The surface that the nanobody covered was mostly helical, with a greasy centre edged by polar and charged side chains, and with loops and strand residues along one side. It belonged to a bacterial DUF3781 domain-containing protein. No binding was measured in this work: the structures and the effects of every swap alike were computed by a structure prediction model. Both chains are numbered sequentially from the first residue shown, so the nanobody positions follow no antibody numbering scheme.

The target sequence was: MEHLLKAIIMERLCYTQLVYDRINRKLGLHLSPQEIESFVSDIIKCTDEAHILKKGKNYYISNGTVHIRITINSATYRVITVDKI
The starting nanobody sequence was: QVQLQESGGGLVQAGGSLRLSCAASGQTNLVLLLGWFRQAPGKEREFVALIQYKFPVGYYADSVQGRFTISRDNAETTVYLQMNSLKPEDTAVYYCAALRSGDNDDDTVNDYWGQGTQVTVSS

Modelled complex:
């Protein structure tokens, strides 16, 4: 039985048009959808799997070095939001 | 496995500018993110700016947005922080950091840090 949650997240991660605007607003950026996806992907890749927590219906991926948390739905793997932490 | 060497710090008057440099060497092909952080006396280290290695995408702390610009050269893993409109509140030791992928890297450190360079902004 495999326990590579981060690999599953990276494979299934998905976005809506609304979330791109939300990410730009929350982080003070002006990135294209492709640039946002690349940025979020790199933050997840640099985040230790021990800092991926399931709480309720969501995974919370917290990178304490860059002070960013990514929230995704644990059933659909849709990015819900990002936050400065 | 990644070595970081900072330079460019110094004393500058408020309203002035400085450009910091960070040269990365070693296993730099695994680096995904490069960033600048700072620590003022008696305070915790804080995030300043971050840049992706793959795309020249800069991300900034709110306190420096619009005044600082992070960039990298096209051919090297050298990262720059252009600091304009400096304020006394920007006085700190500035650290460069490199973040690598943590996926399946057995016992590999994901974060590498430089020794720091002092920036002092006089009023």
């Amino acid at each position: 039985m495999e326990h590579l949650l981060k690999a599953i997240i990276m494979e299934r991660l998905c976005y809506t048009q609304l979330v791109y605007d939300r990410i730009n607003r929350k982080l003070g950026l002006h990135l294209s959808p492709q640039e946002i996806e690349s940025f979020v992907s790199d933050i997840i890749k640099c985040t230790d799997e021990a800092h991926i927590l399931k709480k309720g219906k969501n995974y919370y991926i917290s990178n304490g070095t860059v002070h960013i948390r990514i929230t995704i739905n644990s059933a659909t793997y849709r990015v819900i939001t990002v936050d400065k932490i | 496995q990644v070595q970081l060497q900072e330079s460019g710090g110094g004393l500058v008057q408020a309203g002035g500018s400085l450009r910091l440099s960070c040269a990365a060497s070693g296993q730099t092909n695994l680096v995904l993110l490069l960033g600048w952080f700072r620590q003022a006396p008696g305070k915790e280290r804080e995030f300043v700016a971050l840049i992706q290695y793959k795309f020249p995408v800069g991300y900034y702390a709110d306190s420096v947005q619009g005044r600082f610009t992070i960039s990298r050269d096209n051919a090297e893993t050298t990262v720059y922080l252009q600091m304009n409109s400096l304020k006394p509140e920007d006085t700190a030791v500035y650290y460069c950091a490199a973040l690598r992928s943590g996926d399946n890297d057995d016992d590999t450190v994901n974060d590498y840090w430089g020794q720091g360079t002092q920036v002092t902004v006089s009023s």

On the target, the middle of the site was the helical stretch from Gln34 to Cys46, where Phe39, Ile43 and Cys46 offered hydrophobic surface and Ser38, Asp42 and Lys45 offered polar partners. Lys6, Ala7 and Met10 lay on another helical stretch, His3 in a loop nearby. Leu29, Leu31, Thr65 and Val66 were also in loops, and His67, Ile68 and Lys84 in strands. In the starting model, the binder's Leu32 and Leu33 (CDR1) and Leu50 (CDR2) covered the greasy centre. Gln52 hydrogen-bonded to the helix, Tyr59 lay over Leu27, Leu29, Phe39, Ile68 and Lys84, and Asp62 formed a salt bridge with Lys84. From CDR3, Leu99 met Cys46 and Thr65. This design was the first running best.

The first step was Q52N, in CDR2. The side chain of Gln52 hydrogen-bonded to the backbone of target Ser38 and to the side chains of Ser38 and Asp42, and it rested against Phe39. It was Q52N whose consequences for binding were computed here: predicted binding worsened greatly, and the starting design remained the running best. Asn52 kept only the hydrogen bond to Asp42. Asparagine carries the same amide on a shorter side chain, which probably cost it the rest.

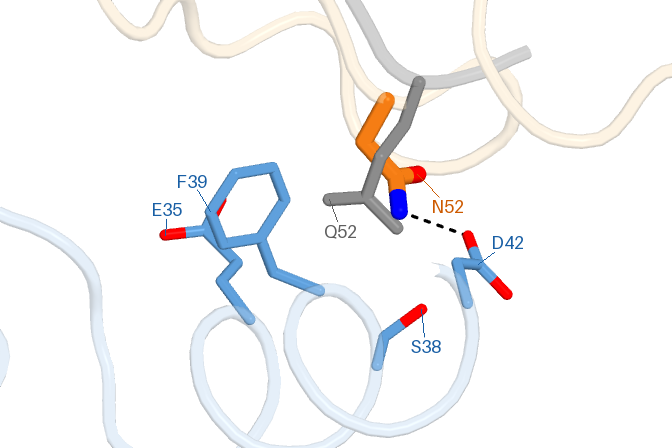
Close-up of Q52N, with the old side chain in gray, the new one in orange, and the target's Glu35, Ser38, Phe39 and Asp42 in blue. Only one of the repeated predictions is pictured each time, with dashes for its possible hydrogen bonds; the description keeps to bonds found in a majority of the models.

The next step was R100V, in CDR3. Arg100 made only slight contact with the target's Lys45 and Cys46. Taken alone, the R100V variant was predicted to bind the target far less tightly than the running best, which stayed as it was. The model did not settle on a reliable placement for the variant, so no new contacts can be described. The slight contacts of Arg100 do not explain so large a drop.

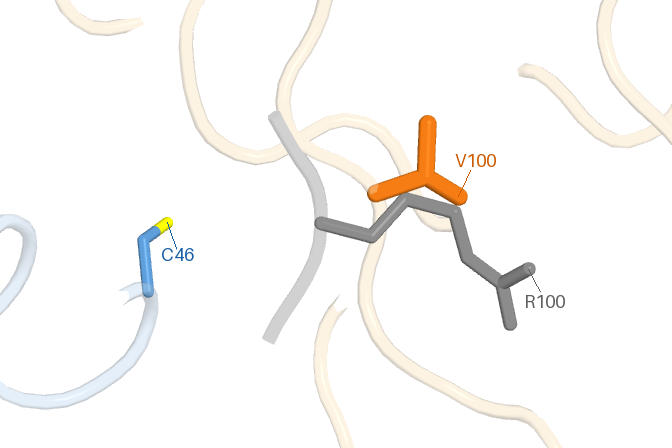
Close-up of R100V, the variant laid onto the earlier design's pose, near target Cys46.

D107Y followed, further along CDR3, where Asp107 had no lasting contact with the target. Assuming the binder acquired D107Y, the complex with the target was predicted to be more stable, and this variant became the running best. Tyr107 lay against the target's His3, Lys6, Ala7 and Met10, and its backbone hydrogen-bonded to Lys6. Elsewhere, the side chain of Ser101 gained a hydrogen bond to the backbone of Lys45, while Gly102 lost its backbone bond to Lys45 and Asp111 its bond to Thr65. A likely reason is that a large aromatic side chain covered surface that the small, charged aspartate had left open.

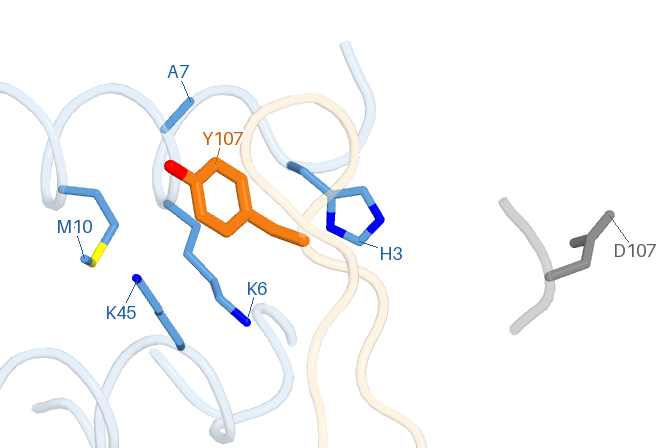
Close-up of D107Y, the old binder laid onto the new pose, with target His3, Lys6, Ala7, Met10 and Lys45.

S101E was then tried on the design carrying Tyr107. Ser101, in CDR3, lay against the target's Lys45 and hydrogen-bonded to its backbone. The S101E variant's predicted binding to the target underperformed the running best by a wide margin, and the swap was dropped. Glu101 still touched Lys45 but lost the hydrogen bond, and Tyr107 gave up its contacts with His3 and Lys6. The bulkier side chain probably disturbed the loop, and its negative charge near a lysine did not make up for that.

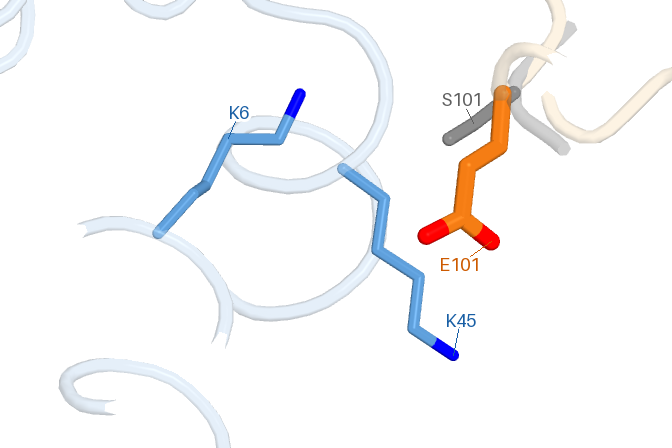
Close-up of S101E, with target Lys6 and Lys45.

In CDR1, the step was L33A. Leu33 sat against Asp42, Ile43 and Cys46 of the target, within the greasy centre. L33A was expected to weaken binding greatly, so Leu33 was kept. The variant had no dependable predicted placement. Alanine is much smaller than leucine, and it presumably left too little hydrophobic surface to cover Ile43 and Cys46.

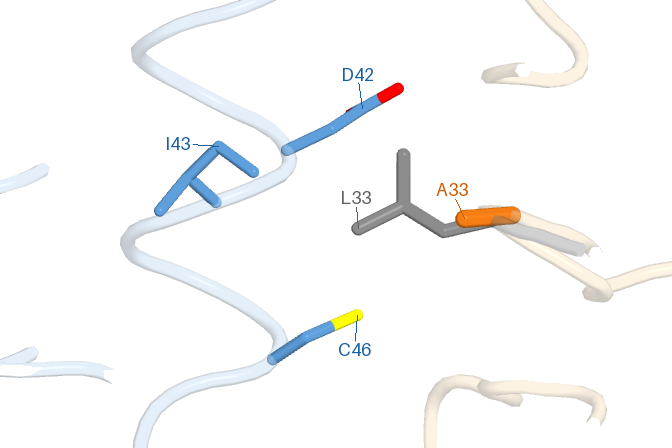
Close-up of L33A, the variant laid onto the earlier design's pose, with target Asp42, Ile43 and Cys46.

V57I came next, at the CDR2 position where Val57 met the target's Leu31. It was V57I whose consequences for binding were computed at this step: predicted binding held about level, and the running best was left unchanged. Ile57 kept the contact with Leu31 and added one with Glu35. The two side chains are similar in shape and greasiness, which probably explains the small effect.

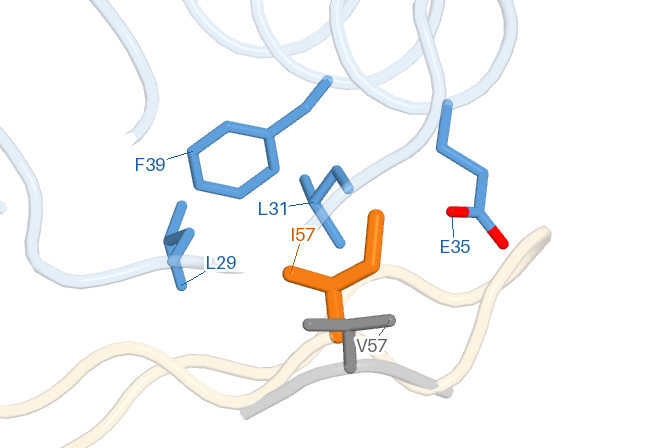
Close-up of V57I, with target Leu29, Leu31, Glu35 and Phe39.

T108H changed the neighbour of Tyr107 in CDR3. Thr108 only grazed the target's His3. Taken alone, the T108H variant was predicted to bind the target less tightly than the running best, and Thr108 stayed. His108 made no lasting contact of its own. Tyr107 lost its backbone hydrogen bond to Lys6 and its packing there, and Ser101 lost its bond to Lys45, although Asp111 regained one to Thr65. The larger ring may have shifted the loop.

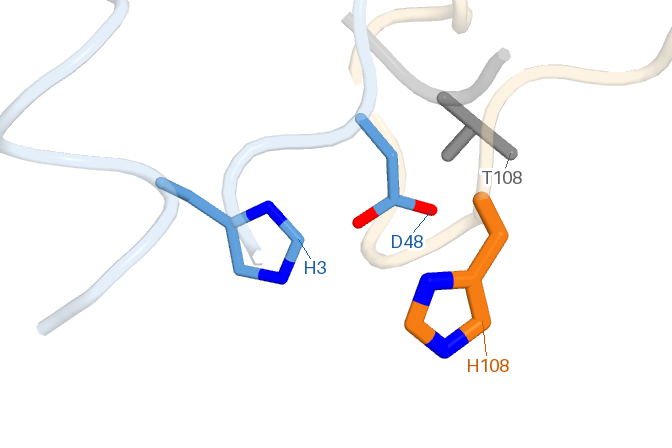
Close-up of T108H, with target His3 and Asp48.

L32I returned to CDR1, where Leu32 covered parts of the target's Asp42, Lys45 and Cys46. Assuming the binder acquired L32I, the complex with the target was predicted to be far less stable, and Leu32 was retained. Ile32 touched the same three residues, but Leu33 lost Ile43, Leu50 lost Phe39, and Ser101 lost its hydrogen bond. Isoleucine is as greasy as leucine but branches closer to the backbone, so the difference in shape may have upset its neighbours.

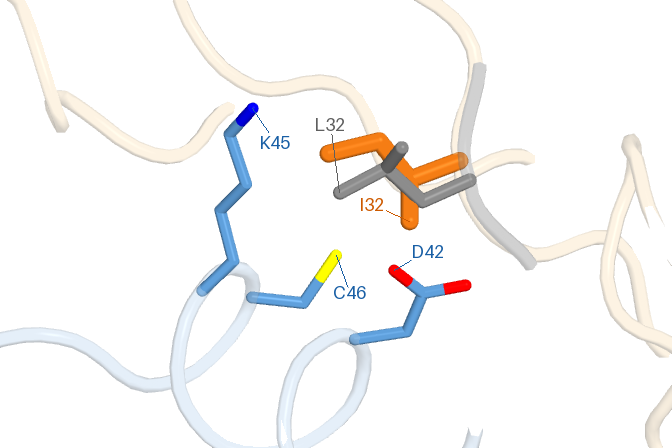
Close-up of L32I, with target Asp42, Lys45 and Cys46.

K54N was tested in CDR2. Lys54 had little more than a passing contact with the target's Ser38. The K54N variant's predicted binding to the target fell far short of the running best, which again stood. Asn54 had no steady contact, and Ser101, in a different loop, lost both its hydrogen bond and its packing at Lys45. The swap removed a positive charge and some length, but the contacts do not show why the effect was so large.

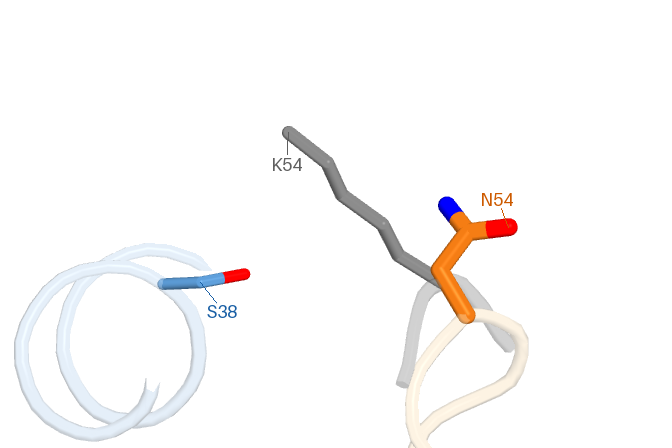
Close-up of K54N, with target Ser38.

L50Y was placed at the start of CDR2, where Leu50 filled space against Phe39 and Val66 of the target. L50Y was expected to weaken binding greatly, so the leucine was kept. No trustworthy position was predicted for the variant. Tyrosine is larger than leucine and carries a hydroxyl group, and probably suited this greasy spot poorly.

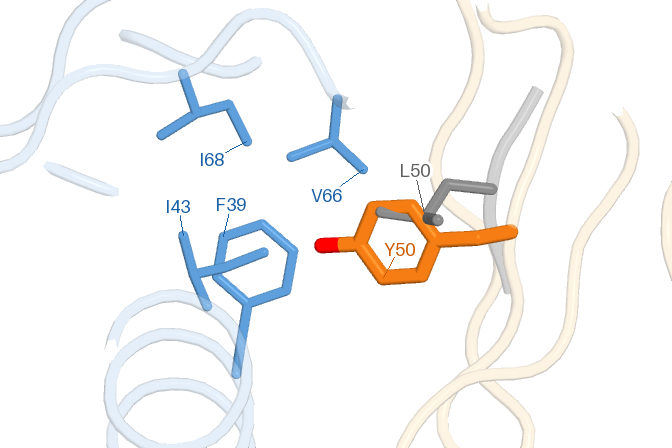
Close-up of L50Y, with target Phe39, Ile43, Val66 and Ile68.

D106E lengthened an acidic side chain beside Tyr107. Asp106 had only a faint contact with the target's His3. It was D106E whose consequences for binding were computed next: predicted binding worsened, and the running best was unchanged. Glu106 reached Lys45 and formed a salt bridge, but Ser101 lost both its hydrogen bond and its packing at that same lysine. The new ionic contact apparently did not repay what was displaced.

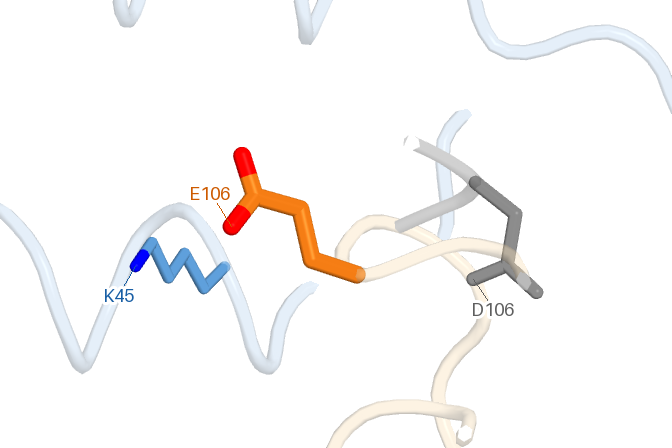
Close-up of D106E, the old binder laid onto the new pose, with target Lys45.

Y107H then replaced the tyrosine that lay against His3, Lys6, Ala7 and Met10. Taken alone, the Y107H variant was predicted to bind the target less tightly than the running best, and Tyr107 remained. His107 touched only His3. Asp111 regained its bond to Thr65, but Phe47, a framework residue, lost Val66 and His67, and Ser101 lost its bond to Lys45. Histidine is aromatic but smaller and more polar, so it probably covered less of the greasy surface.

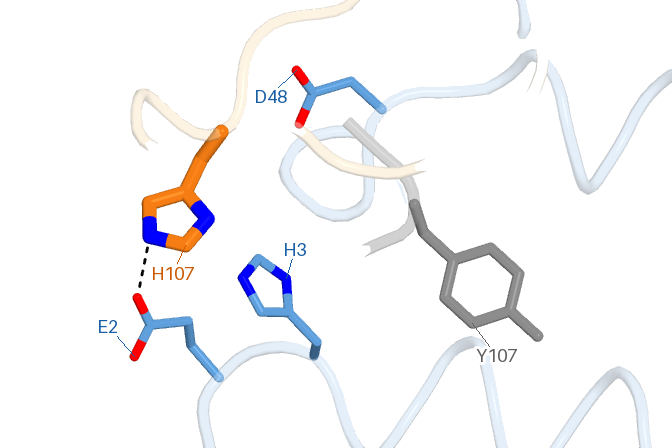
Close-up of Y107H, the old binder laid onto the new pose, with target Glu2, His3 and Asp48.

Q52L went back to the glutamine that hydrogen-bonded to Ser38 and Asp42 and touched Phe39. Assuming the binder acquired Q52L, the complex with the target was predicted to be far less stable, and Gln52 was kept. The model gave no placement firm enough to interpret. Leucine is close to glutamine in size but cannot hydrogen-bond through its side chain, which probably left the polar partners unmet.

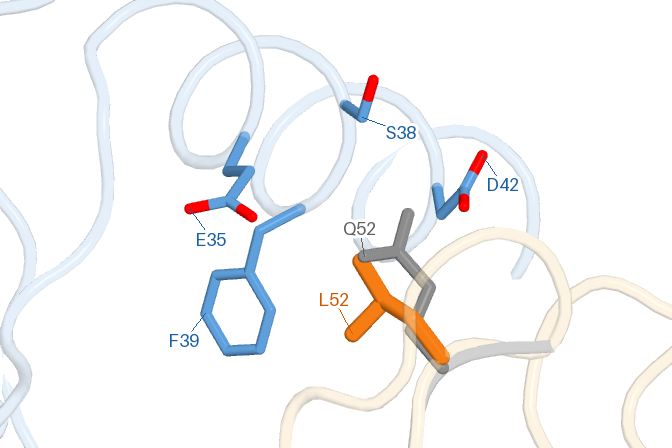
Close-up of Q52L, with target Glu35, Ser38, Phe39 and Asp42.

Y107Q put a polar, non-aromatic side chain in place of Tyr107 and its contacts with His3, Lys6, Ala7 and Met10. The Y107Q variant's predicted binding to the target underperformed the running best, and the tyrosine stayed. Gln107 kept only His3. Val109 gained Asp48 and Asp111 gained Thr65, while Phe47 lost Val66 and Ser101 lost its hydrogen bond. Without an aromatic ring, glutamine probably had too little greasy surface to offer Ala7 and Met10.

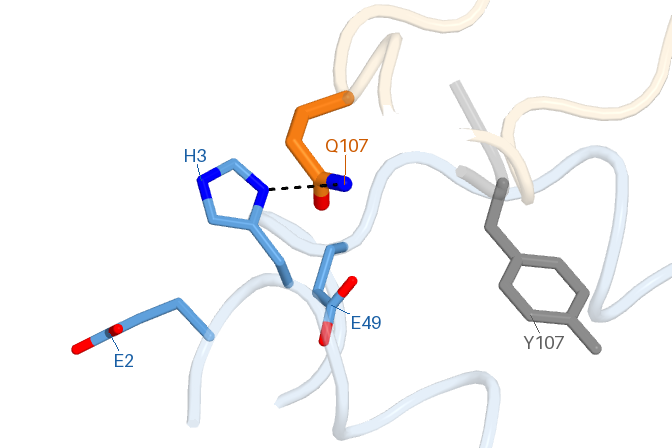
Close-up of Y107Q, the old binder laid onto the new pose, with target Glu2, His3 and Glu49.

V109M altered CDR3 where Val109 met the target's Cys46 and Thr47. V109M was expected to weaken binding, and the running best was kept. Met109 held no lasting contact, Phe47 lost Val66, and Ser101 lost both of its contacts with Lys45. Methionine is longer and more flexible than valine, and may have fitted less well in this compact spot.

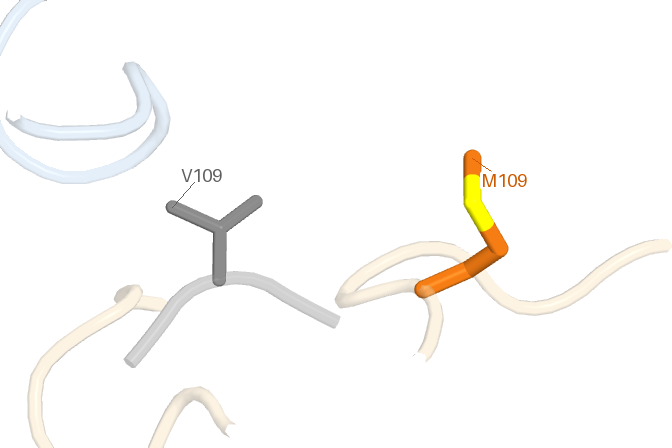
Close-up of V109M, the old binder laid onto the new pose, with no target residue near enough to be drawn.

D106S revisited the aspartate that only brushed His3. It was D106S whose consequences for binding were computed at this step: predicted binding worsened, and Asp106 was retained. Ser106 had no steady contact. Tyr107 lost its backbone bond to Lys6 and its packing on Met10, and Ser101 lost its bond to Lys45. Since Asp106 itself did so little at the interface, its value may have lain in supporting the loop, though the contacts cannot prove this.

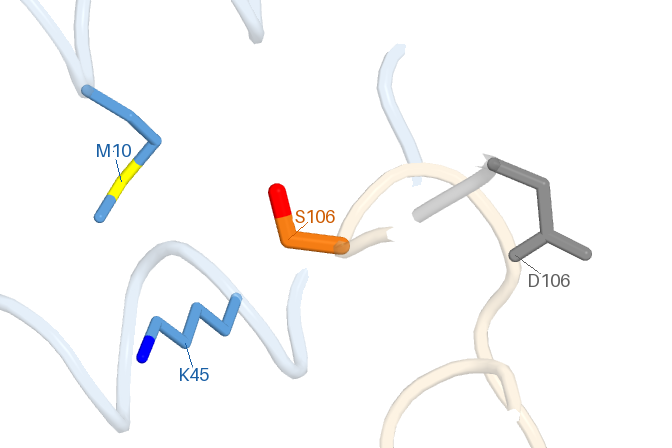
Close-up of D106S, the old binder laid onto the new pose, with target Met10 and Lys45.

Q52W set a large aromatic side chain in place of Gln52, with its hydrogen bonds to Ser38 and Asp42. Taken alone, the Q52W variant was predicted to bind the target far less tightly than the running best, which stood. Trp52 covered Phe39, Asp42 and Ile43, and Lys54 gained a salt bridge with Asp42. Yet the hydrogen bonds of Gln52 were gone, and Leu33 lost Asp42, Ile43 and Cys46. The bulky ring system probably displaced the leucine.

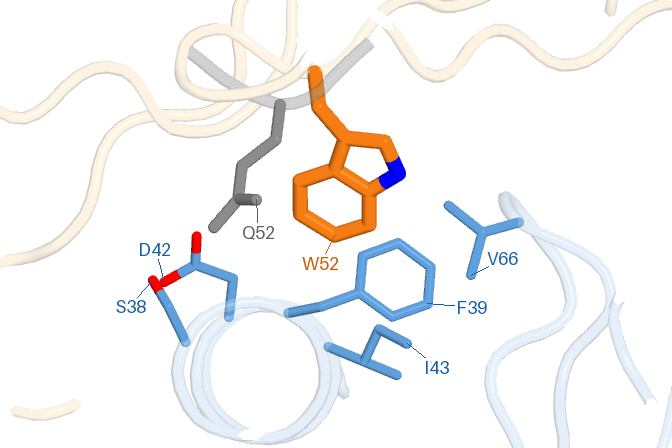
Close-up of Q52W, with target Ser38, Phe39, Asp42, Ile43 and Val66.

L99Y changed the base of CDR3, where Leu99 lay against the target's Cys46 and Thr65. Assuming the binder acquired L99Y, the complex with the target was predicted to be more stable, and the variant became the running best. Tyr99 itself made only light contact with Cys46 and Thr65. Phe55 gained Gln34 and Val109 gained Lys45, whereas Leu33 lost Ile43 and Ser101 lost both contacts with Lys45. These mixed changes do not clearly explain the gain.

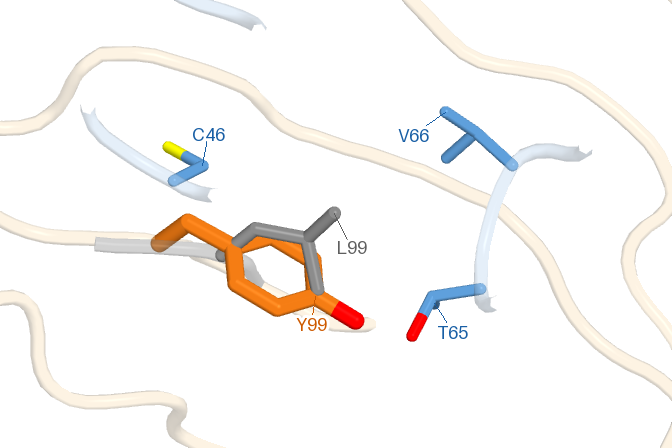
Close-up of L99Y, with target Cys46, Thr65 and Val66.

The best design overall therefore carried D107Y and L99Y, and its predicted binding was far better than that of the starting nanobody.

The final nanobody sequence was: QVQLQESGGGLVQAGGSLRLSCAASGQTNLVLLLGWFRQAPGKEREFVALIQYKFPVGYYADSVQGRFTISRDNAETTVYLQMNSLKPEDTAVYYCAAYRSGDNDDYTVNDYWGQGTQVTVSS

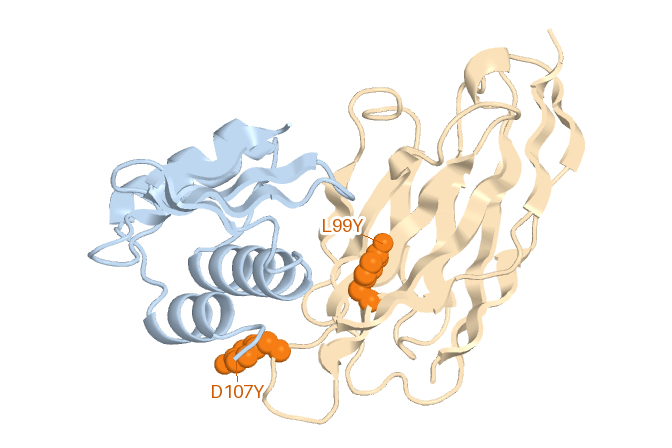
The whole final complex, with the target in pale blue, the binder in pale orange, and the side chains of D107Y and L99Y as orange spheres.

Taken together, the predictions favored a binder that kept a greasy centre, met the helix with well-placed polar groups, and used an aromatic residue to extend its reach. Leucine was favored at 32, 33 and 50, facing Phe39, Ile43, Cys46 and Val66 of the target; a smaller, larger or differently branched side chain there was predicted to cost a great deal. Position 52 called for a side chain that was both polar and long enough to bond with Ser38 and Asp42, since shorter, greasy and bulky aromatic replacements all fared far worse. At 107, tyrosine was preferred to aspartate, histidine and glutamine, in keeping with a large aromatic surface over Ala7 and Met10. Tyrosine was also favored over leucine at 99, for reasons that remained unclear.

Position 57 accepted either valine or isoleucine against Leu31. Elsewhere in CDR3, the predictions favored keeping Asp106, Thr108 and Val109, and advised against glutamate at 101. The hydrogen bond from Ser101 to Lys45 vanished in many weaker variants but also in the final design, so its loss alone could not account for their results. Arg100 and Lys54 were better left alone too, although their slight contacts did not show why. Tyr59 and the salt bridge between Asp62 and the target's Lys84 persisted in the final model, but neither residue was varied, so their importance remained untested. The broader caution was that a new contact, even a salt bridge, was not predicted to help when it came at the expense of neighbours already in place.